A tyrosine on a β-strand marks this binding site on the DUF5655 domain-containing protein of Pedobacter quisquiliarum, where hydrophobic side chains share the surface with many lysines and arginines. The binder is a helical minibinder of 67 residues. All structures and binding effects here are computed, not measured.

Target: MTNMVFNDPQLAEFLSRKSAHSKLLLAHLVSAFDEIGEVHVHATKTMVGFRRRRNFAYIIQFGKGFIDFLLPFKEPFEDNLCFRKISQLPGEQTYNHHIRIMAAEDINEEVRFYMQKAYGLAD

Starting binder: GEAEFERFDRRLLKLLEDVYAEFEDRLDNDEDDEDDAEQLEEIMDELADLLVFFEFRAEYEEEEEEQ

Predicted structure:
Amino acid sequence: MTNMVFNDPQLAEFLSRKSAHSKLLLAHLVSAFDEIGEVHVHATKTMVGFRRRRNFAYIIQFGKGFIDFLLPFKEPFEDNLCFRKISQLPGEQTYNHHIRIMAAEDINEEVRFYMQKAYGLAD
Amino acid sequence: GEAEFERFDRRLLKLLEDVYAEFEDRLDNDEDDEDDAEQLEEIMDELADLLVFFEFRAEYEEEEEEQ
């Protein structure tokens, strides 16, 4: 569950500067990923990464009342309300799907579907 | 060649990380009005796309080197 966060001193140091609310939102997101399968949560130099063999999701911003996280896919999943933004760098085939979580309820069935898809592709 | 390109990528990643951290610190210190803070958040959102791209490439290269 959230004990991987407590067992990683580098992640704890990274999170020490983040708001209490955004850390609670992180815990909800980690709990949602734990329901899907085994995942390693770690700090990169600027973000929190979710990793199996490789990173498949990133928390890209910790705001005062939200977190934004990103799911990279090889195709754009347009017409889905859960994505505030889908972006692609020039010349790259990866589409970054941005999701803003402001409350635990924002991790709904649609968000969980794409979380599960990203998890499955990172095997 | 490829080695020079990879060193350039790592240098760019370091620069982007430093800029991101400075903008985040500026937001955390509440130094801007609401319009400027919102604009800064939008800029950080764009930087995040670049950071994910370069973080992915850097991680991929580290896996190849650890054969």

Each design edits the incumbent, the best binder so far, and replaces it only if predicted to bind better. Residues belong to the binder unless marked as the target's.

Problem 1. Would Y20K/V52W be a predicted gain or loss for binding?

Solution. Neither one. K20 trades packing on target T46 and a hydrogen bond to target I60's backbone for a bond to target T46's backbone. W52 keeps target Y58 and L70, leaves target M47 and reaches target P72 and L89. The changes may offset each other.

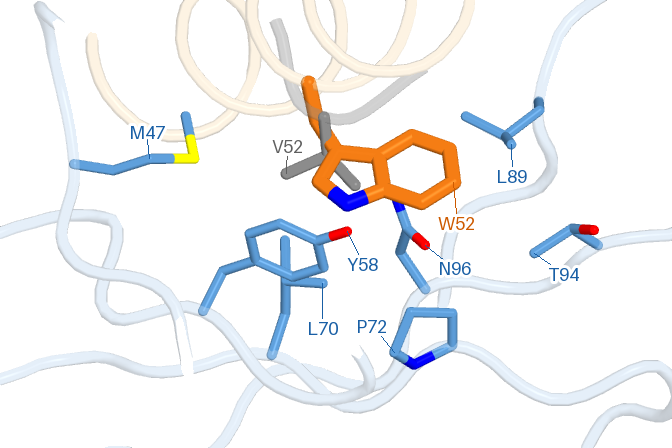
V52W among target M47, Y58, L70, P72 and L89, with the old side chain gray, the new one orange and target residues blue. Dashes in these pictures mark polar contacts in a single prediction; the description keeps to bonds found in a majority of the models.

Problem 2. Is A48E/E55A a modelled improvement or regression?

Solution. A regression. In the incumbent's second helix, A48 rests against target I60 and E55 against target T44; the variant cannot be placed reliably. A charge beside isoleucine is a plausible cause, though neither edit is isolated.

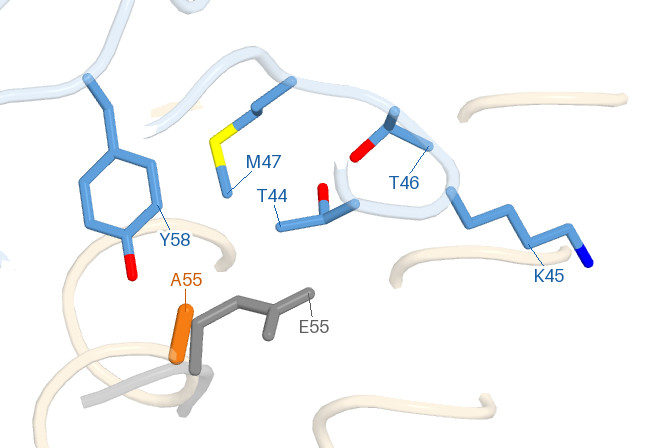
E55A near target T44, M47 and Y58.

Problem 3. Weaker or stronger in prediction: the binder with L50Y?

Solution. Neither. Tyrosine lies against target L89 as leucine does, so the ring seems to add little. E46 loses its salt bridge to target K85.

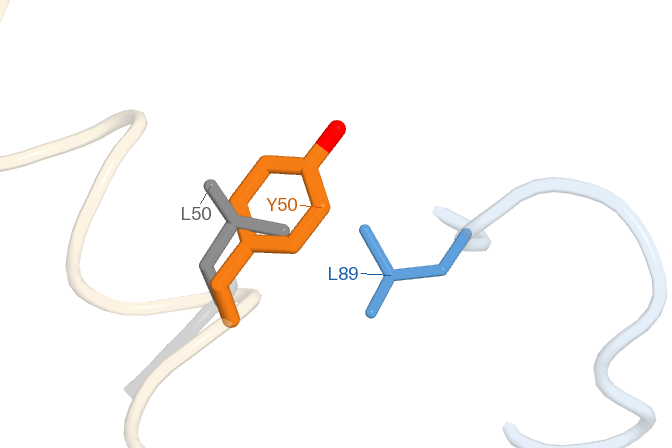
L50Y beside target L89.

Problem 4. With D49F/F53V, is the binder expected to hold on more firmly?

Solution. No, less firmly, and no dependable bound arrangement emerges. D49 ordinarily pairs with target K85 and hydrogen-bonds to target S87, N96 and H98, which phenylalanine cannot do. Valine also offers less surface than F53 to target L89 and E92. Either edit could be responsible.

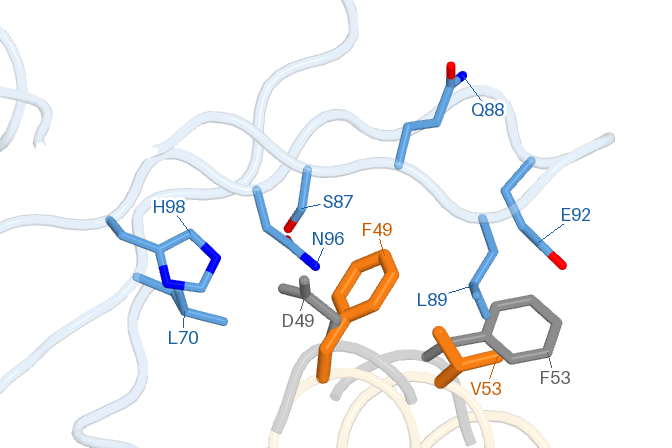
D49F/F53V with target S87, L89, E92, N96 and H98.

Problem 5. Briefly: E46D and predicted binding?

Solution. No real effect. The shorter acid preserves the salt bridge to target K85, and small additions elsewhere, such as E59 meeting target R54, bring no evident benefit.

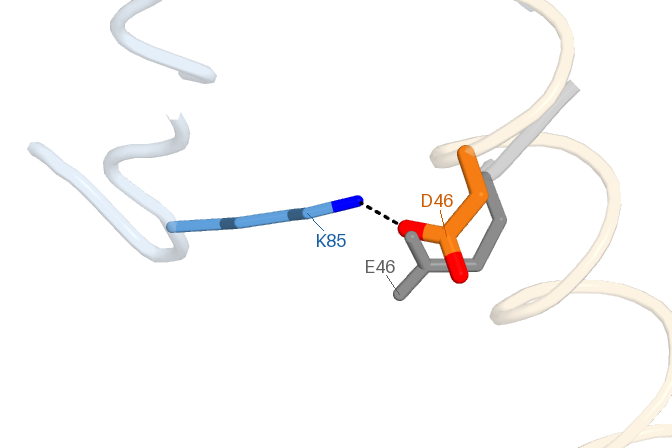
E46D beside target K85.

Problem 6. Would D30Y be a computed gain or loss?

Solution. Neither one. This loop residue swaps a salt bridge with target K64 for a backbone hydrogen bond. Elsewhere, E41 gains a bridge to target R100 while D45 loses one to target K85, possibly an even trade.

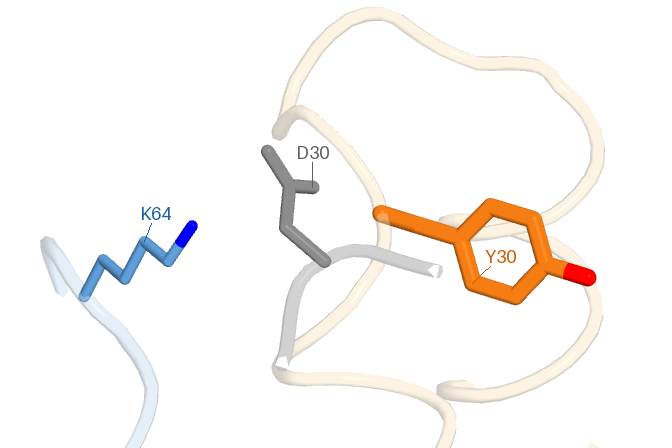
D30Y beside target K64.

Problem 7. Is D49N/V52L a predicted improvement or regression over the incumbent?

Solution. Neither; it performs on par. N49 keeps hydrogen bonds to target S87 and N96 but loses target K85 and H98. L52 retains valine's partners, target M47, Y58 and L70. The charge at 49 appears dispensable here, perhaps helped by F56 settling against target Y58 and P72.

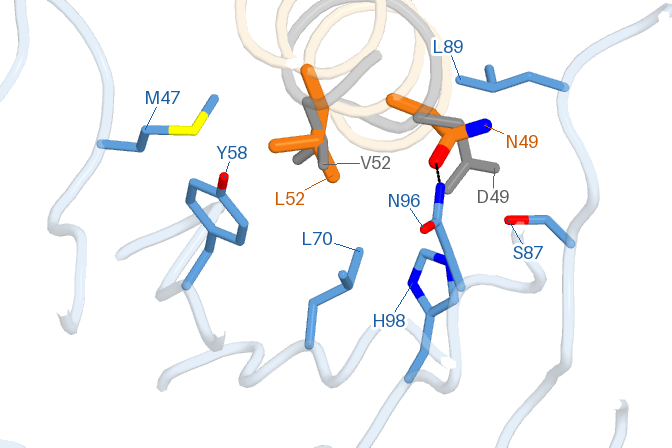
D49N/V52L with target M47, Y58, L70, S87 and N96.

Problem 8. Weaker or stronger, as modelled: the binder with A48I/L51F?

Solution. Weaker, with its placement left uncertain. Both edits add bulk where A48 and L51 already meet target I60 and M47, respectively. Crowding is a reasonable inference, but cannot be pinned on either alone.

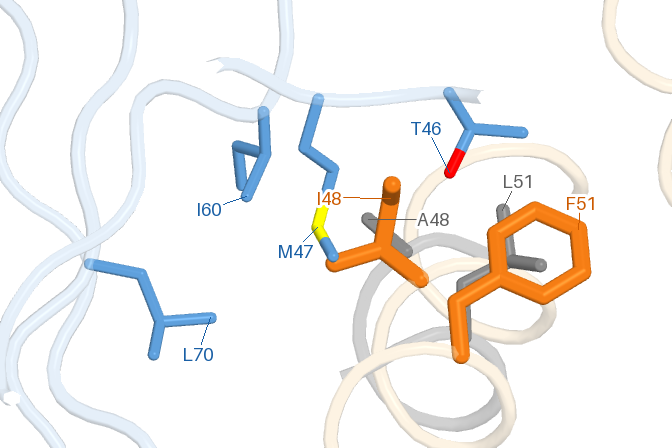
A48I/L51F with target T46, M47, I60 and L70.

Problem 9. Given E59F/E63V, would the predicted grip be firmer?

Solution. No, about as firm as before. Both glutamates give up salt bridges to target R51. F59 only grazes that arginine and target N55, a former hydrogen-bond partner, and V63 has no lasting contact. These bridges late in the second helix seem to matter little.

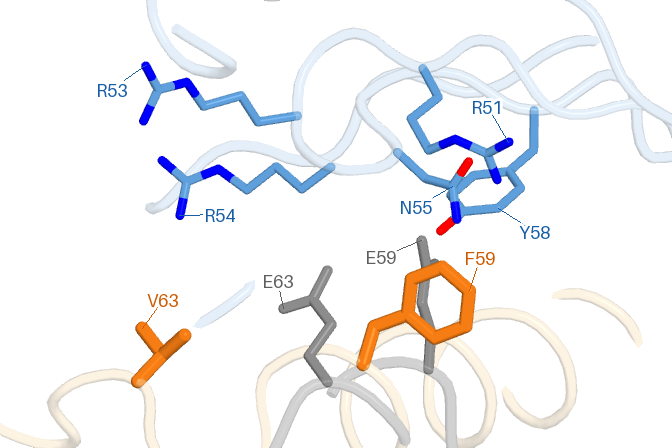
E59F/E63V near target R51, R54 and N55.

Problem 10. Briefly: V52F and computed binding?

Solution. Essentially no effect. The ring keeps target M47, Y58 and L70 and adds target L89 and N96. However, L50 loses its contact with that leucine and D49 its bond to that asparagine, which may cancel the benefit.

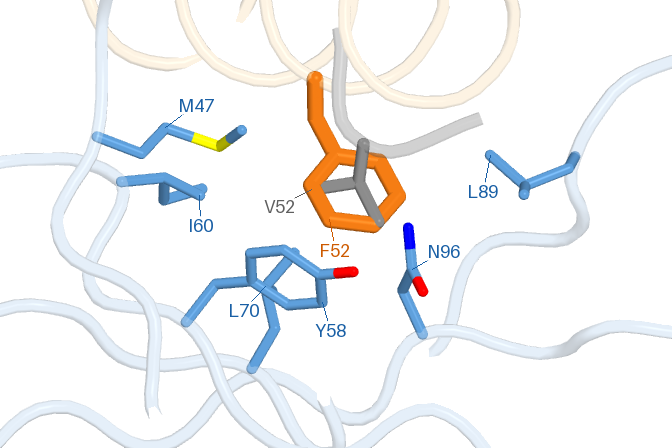
V52F among target M47, Y58, L70, L89 and N96.

Problem 11. Is a gain or a loss expected from D49Q/F53Y?

Solution. Neither one. Q49 bonds to target S87 and leans on target H98, giving up target K85 and N96. Y53 keeps target L89 but leaves target E92. Again, a neutral polar residue seems acceptable at 49.

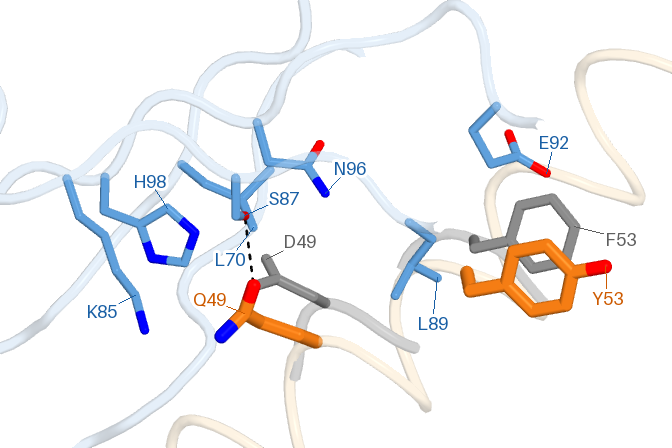
D49Q/F53Y with target K85, S87, L89, E92 and H98.

Problem 12. In predicted binding, is L51I an improvement or a regression?

Solution. An improvement, and it becomes the incumbent. Isoleucine touches target M47 just as leucine does, while E41 and M44 now meet target Q61 and D49 adds a backbone hydrogen bond with target N96. F53 loses target E92. Branching nearer the backbone may seat the helix better, though the contact at 51 does not itself explain the gain.

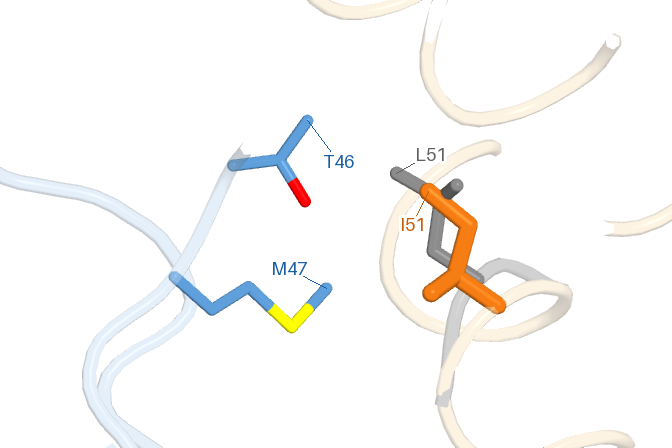
L51I beside target T46 and M47.

Problem 13. Weaker or stronger by computation: the binder with L50K?

Solution. Neither. Lysine still lies along target L89, presumably using its hydrocarbon stem, so this contact does not seem to require leucine.

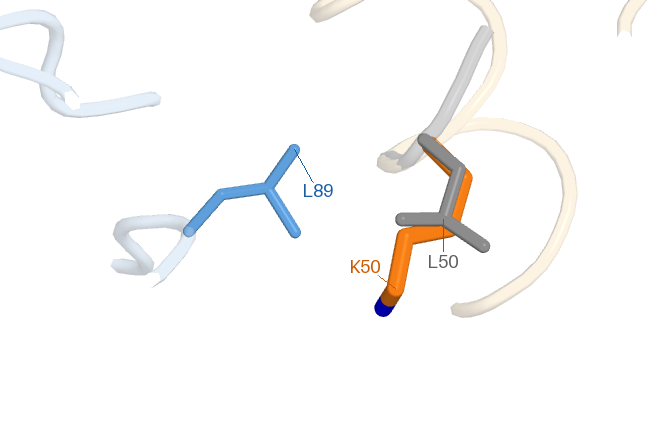
L50K beside target L89.

Problem 14. With M44S/V52W, would the modelled binder hold on more firmly?

Solution. No, less firmly. S44 scarcely reaches target Q61, which methionine lies against. W52 exchanges target M47 for target P72, T94 and N96, and D45 loses its bond to target H98. Since V52W is tolerated alongside Y20K, the cause may be the serine, or tryptophan in its new setting beside I51.

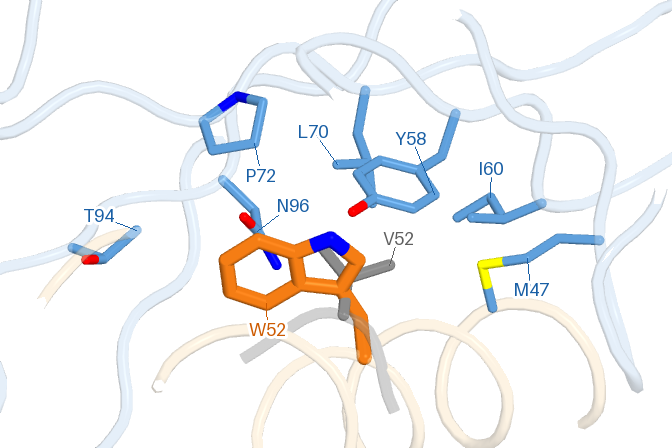
V52W among target M47, Y58, L70, P72, T94 and N96.

Problem 15. Briefly: E17L/F53Y and expected binding?

Solution. The pair impairs it. In the first helix, L17 still touches target K45 and T46 but offers that lysine no opposite charge. Y53 keeps target L89 and bonds to target E92, leaving target S87, Q88, T94 and N96, while R57 loses its bridge to target E92. The earlier tolerance of F53Y casts suspicion on E17L without proving it responsible.

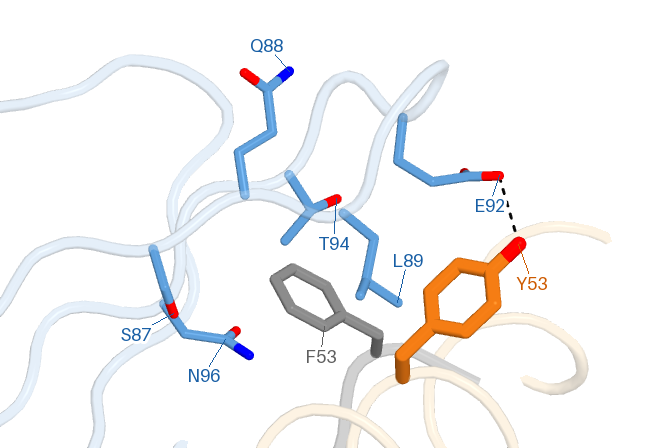
F53Y with target S87, Q88, L89, E92, T94 and N96.

Problem 16. Would M44N be a predicted gain or loss?

Solution. Neither one. Asparagine largely withdraws from target Q61. New salt bridges, from E17 to target K45 and from D28 to target K18, may compensate.

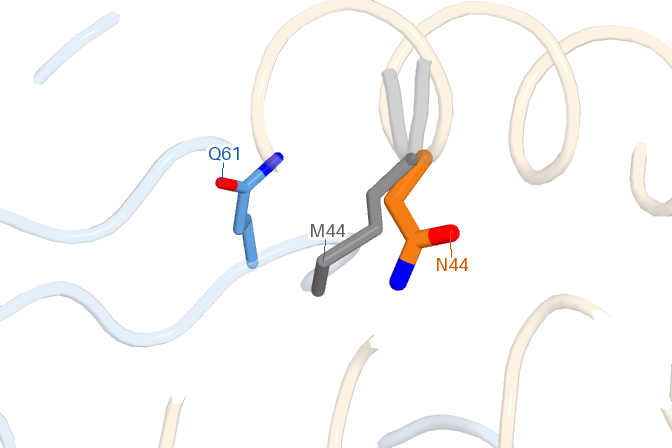
M44N beside target Q61.

Problem 17. Is D18V/L50F a computed improvement or regression?

Solution. A regression. V18 forfeits the salt bridge to target K45, F50 stays on target L89, and E46 loses its bridge to target K85. Because position 50 accepts tyrosine and lysine, removing the acid at 18 is the likelier cause.

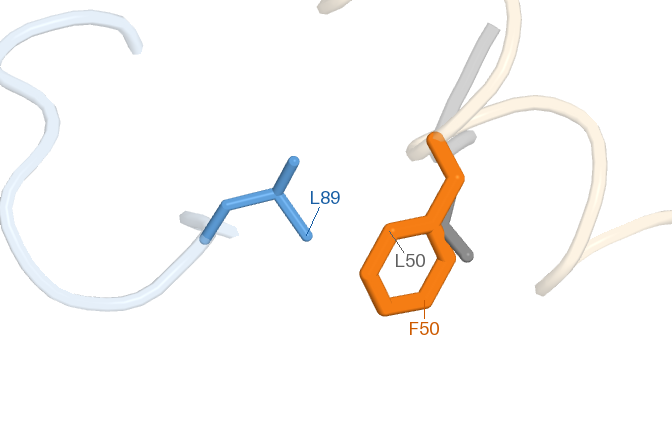
L50F beside target L89.

Problem 18. Weaker or stronger in prediction: the binder with E55F?

Solution. Stronger, so E55F joins L51I in the incumbent. Glutamate only brushes target T44 and Y58, whereas phenylalanine nestles against both. A ring probably suits the threonine's methyl group and the aromatic tyrosine better than a charge does. E17 also gains hydrogen bonds to target T44 and T46, although E46 loses its bridge to target K85.

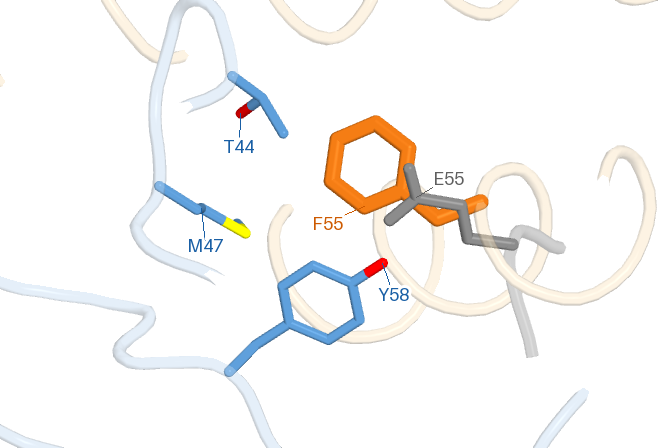
E55F with target T44, M47 and Y58.

Problem 19. With D45S/Y60E, is a firmer hold expected?

Solution. Yes, a firmer one, and both edits are kept. D45 pairs with target R84 but sits near the like charge of target D68; S45 instead hydrogen-bonds to target K85. Position 60 makes no persistent contact before or after. Relief of repulsion is the likely explanation, though the edits are not tested separately.

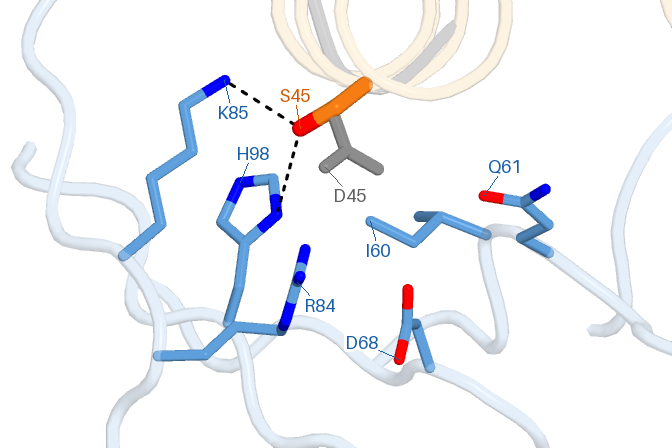
D45S with target D68, R84, K85 and H98.

The best design overall carries D45S/L51I/E55F/Y60E. It is predicted to bind far better than the start, and its interface is modelled with confidence.

Final binder: GEAEFERFDRRLLKLLEDVYAEFEDRLDNDEDDEDDAEQLEEIMSELADLIVFFFFRAEEEEEEEEQ

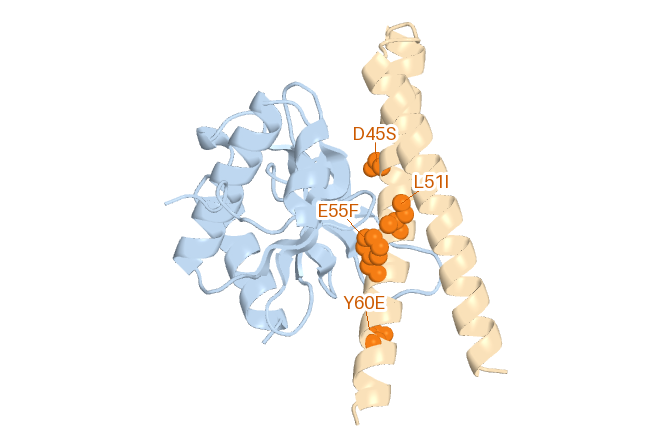
The final complex, with the target pale blue, the binder pale orange and side chains that differ from the start as orange spheres.

The predictions favor a second helix that presents a fitted hydrophobic face: small A48 against target I60, I51 against target M47, V52 against target Y58 and L70, and aromatic F55 against target T44, M47 and Y58. F53 and F56 extend this face to target L89 and P72. Beside it, they favor a polar residue at 49 that can bond to target S87 and its neighbours, and probably a small neutral one at 45, near target D68. On the first helix, the acids at 17 and 18 appear worth keeping near target K45.

Positions 30, 50, 59 and 63 look permissive, and extra bulk at 52 brings no predicted benefit. The things to avoid, all inferred from paired edits, are bulk or charge at 48, a hydrophobic ring at 49 with a smaller residue at 53, serine at 44 with tryptophan at 52, and hydrophobic replacements for the acids at 17 and 18.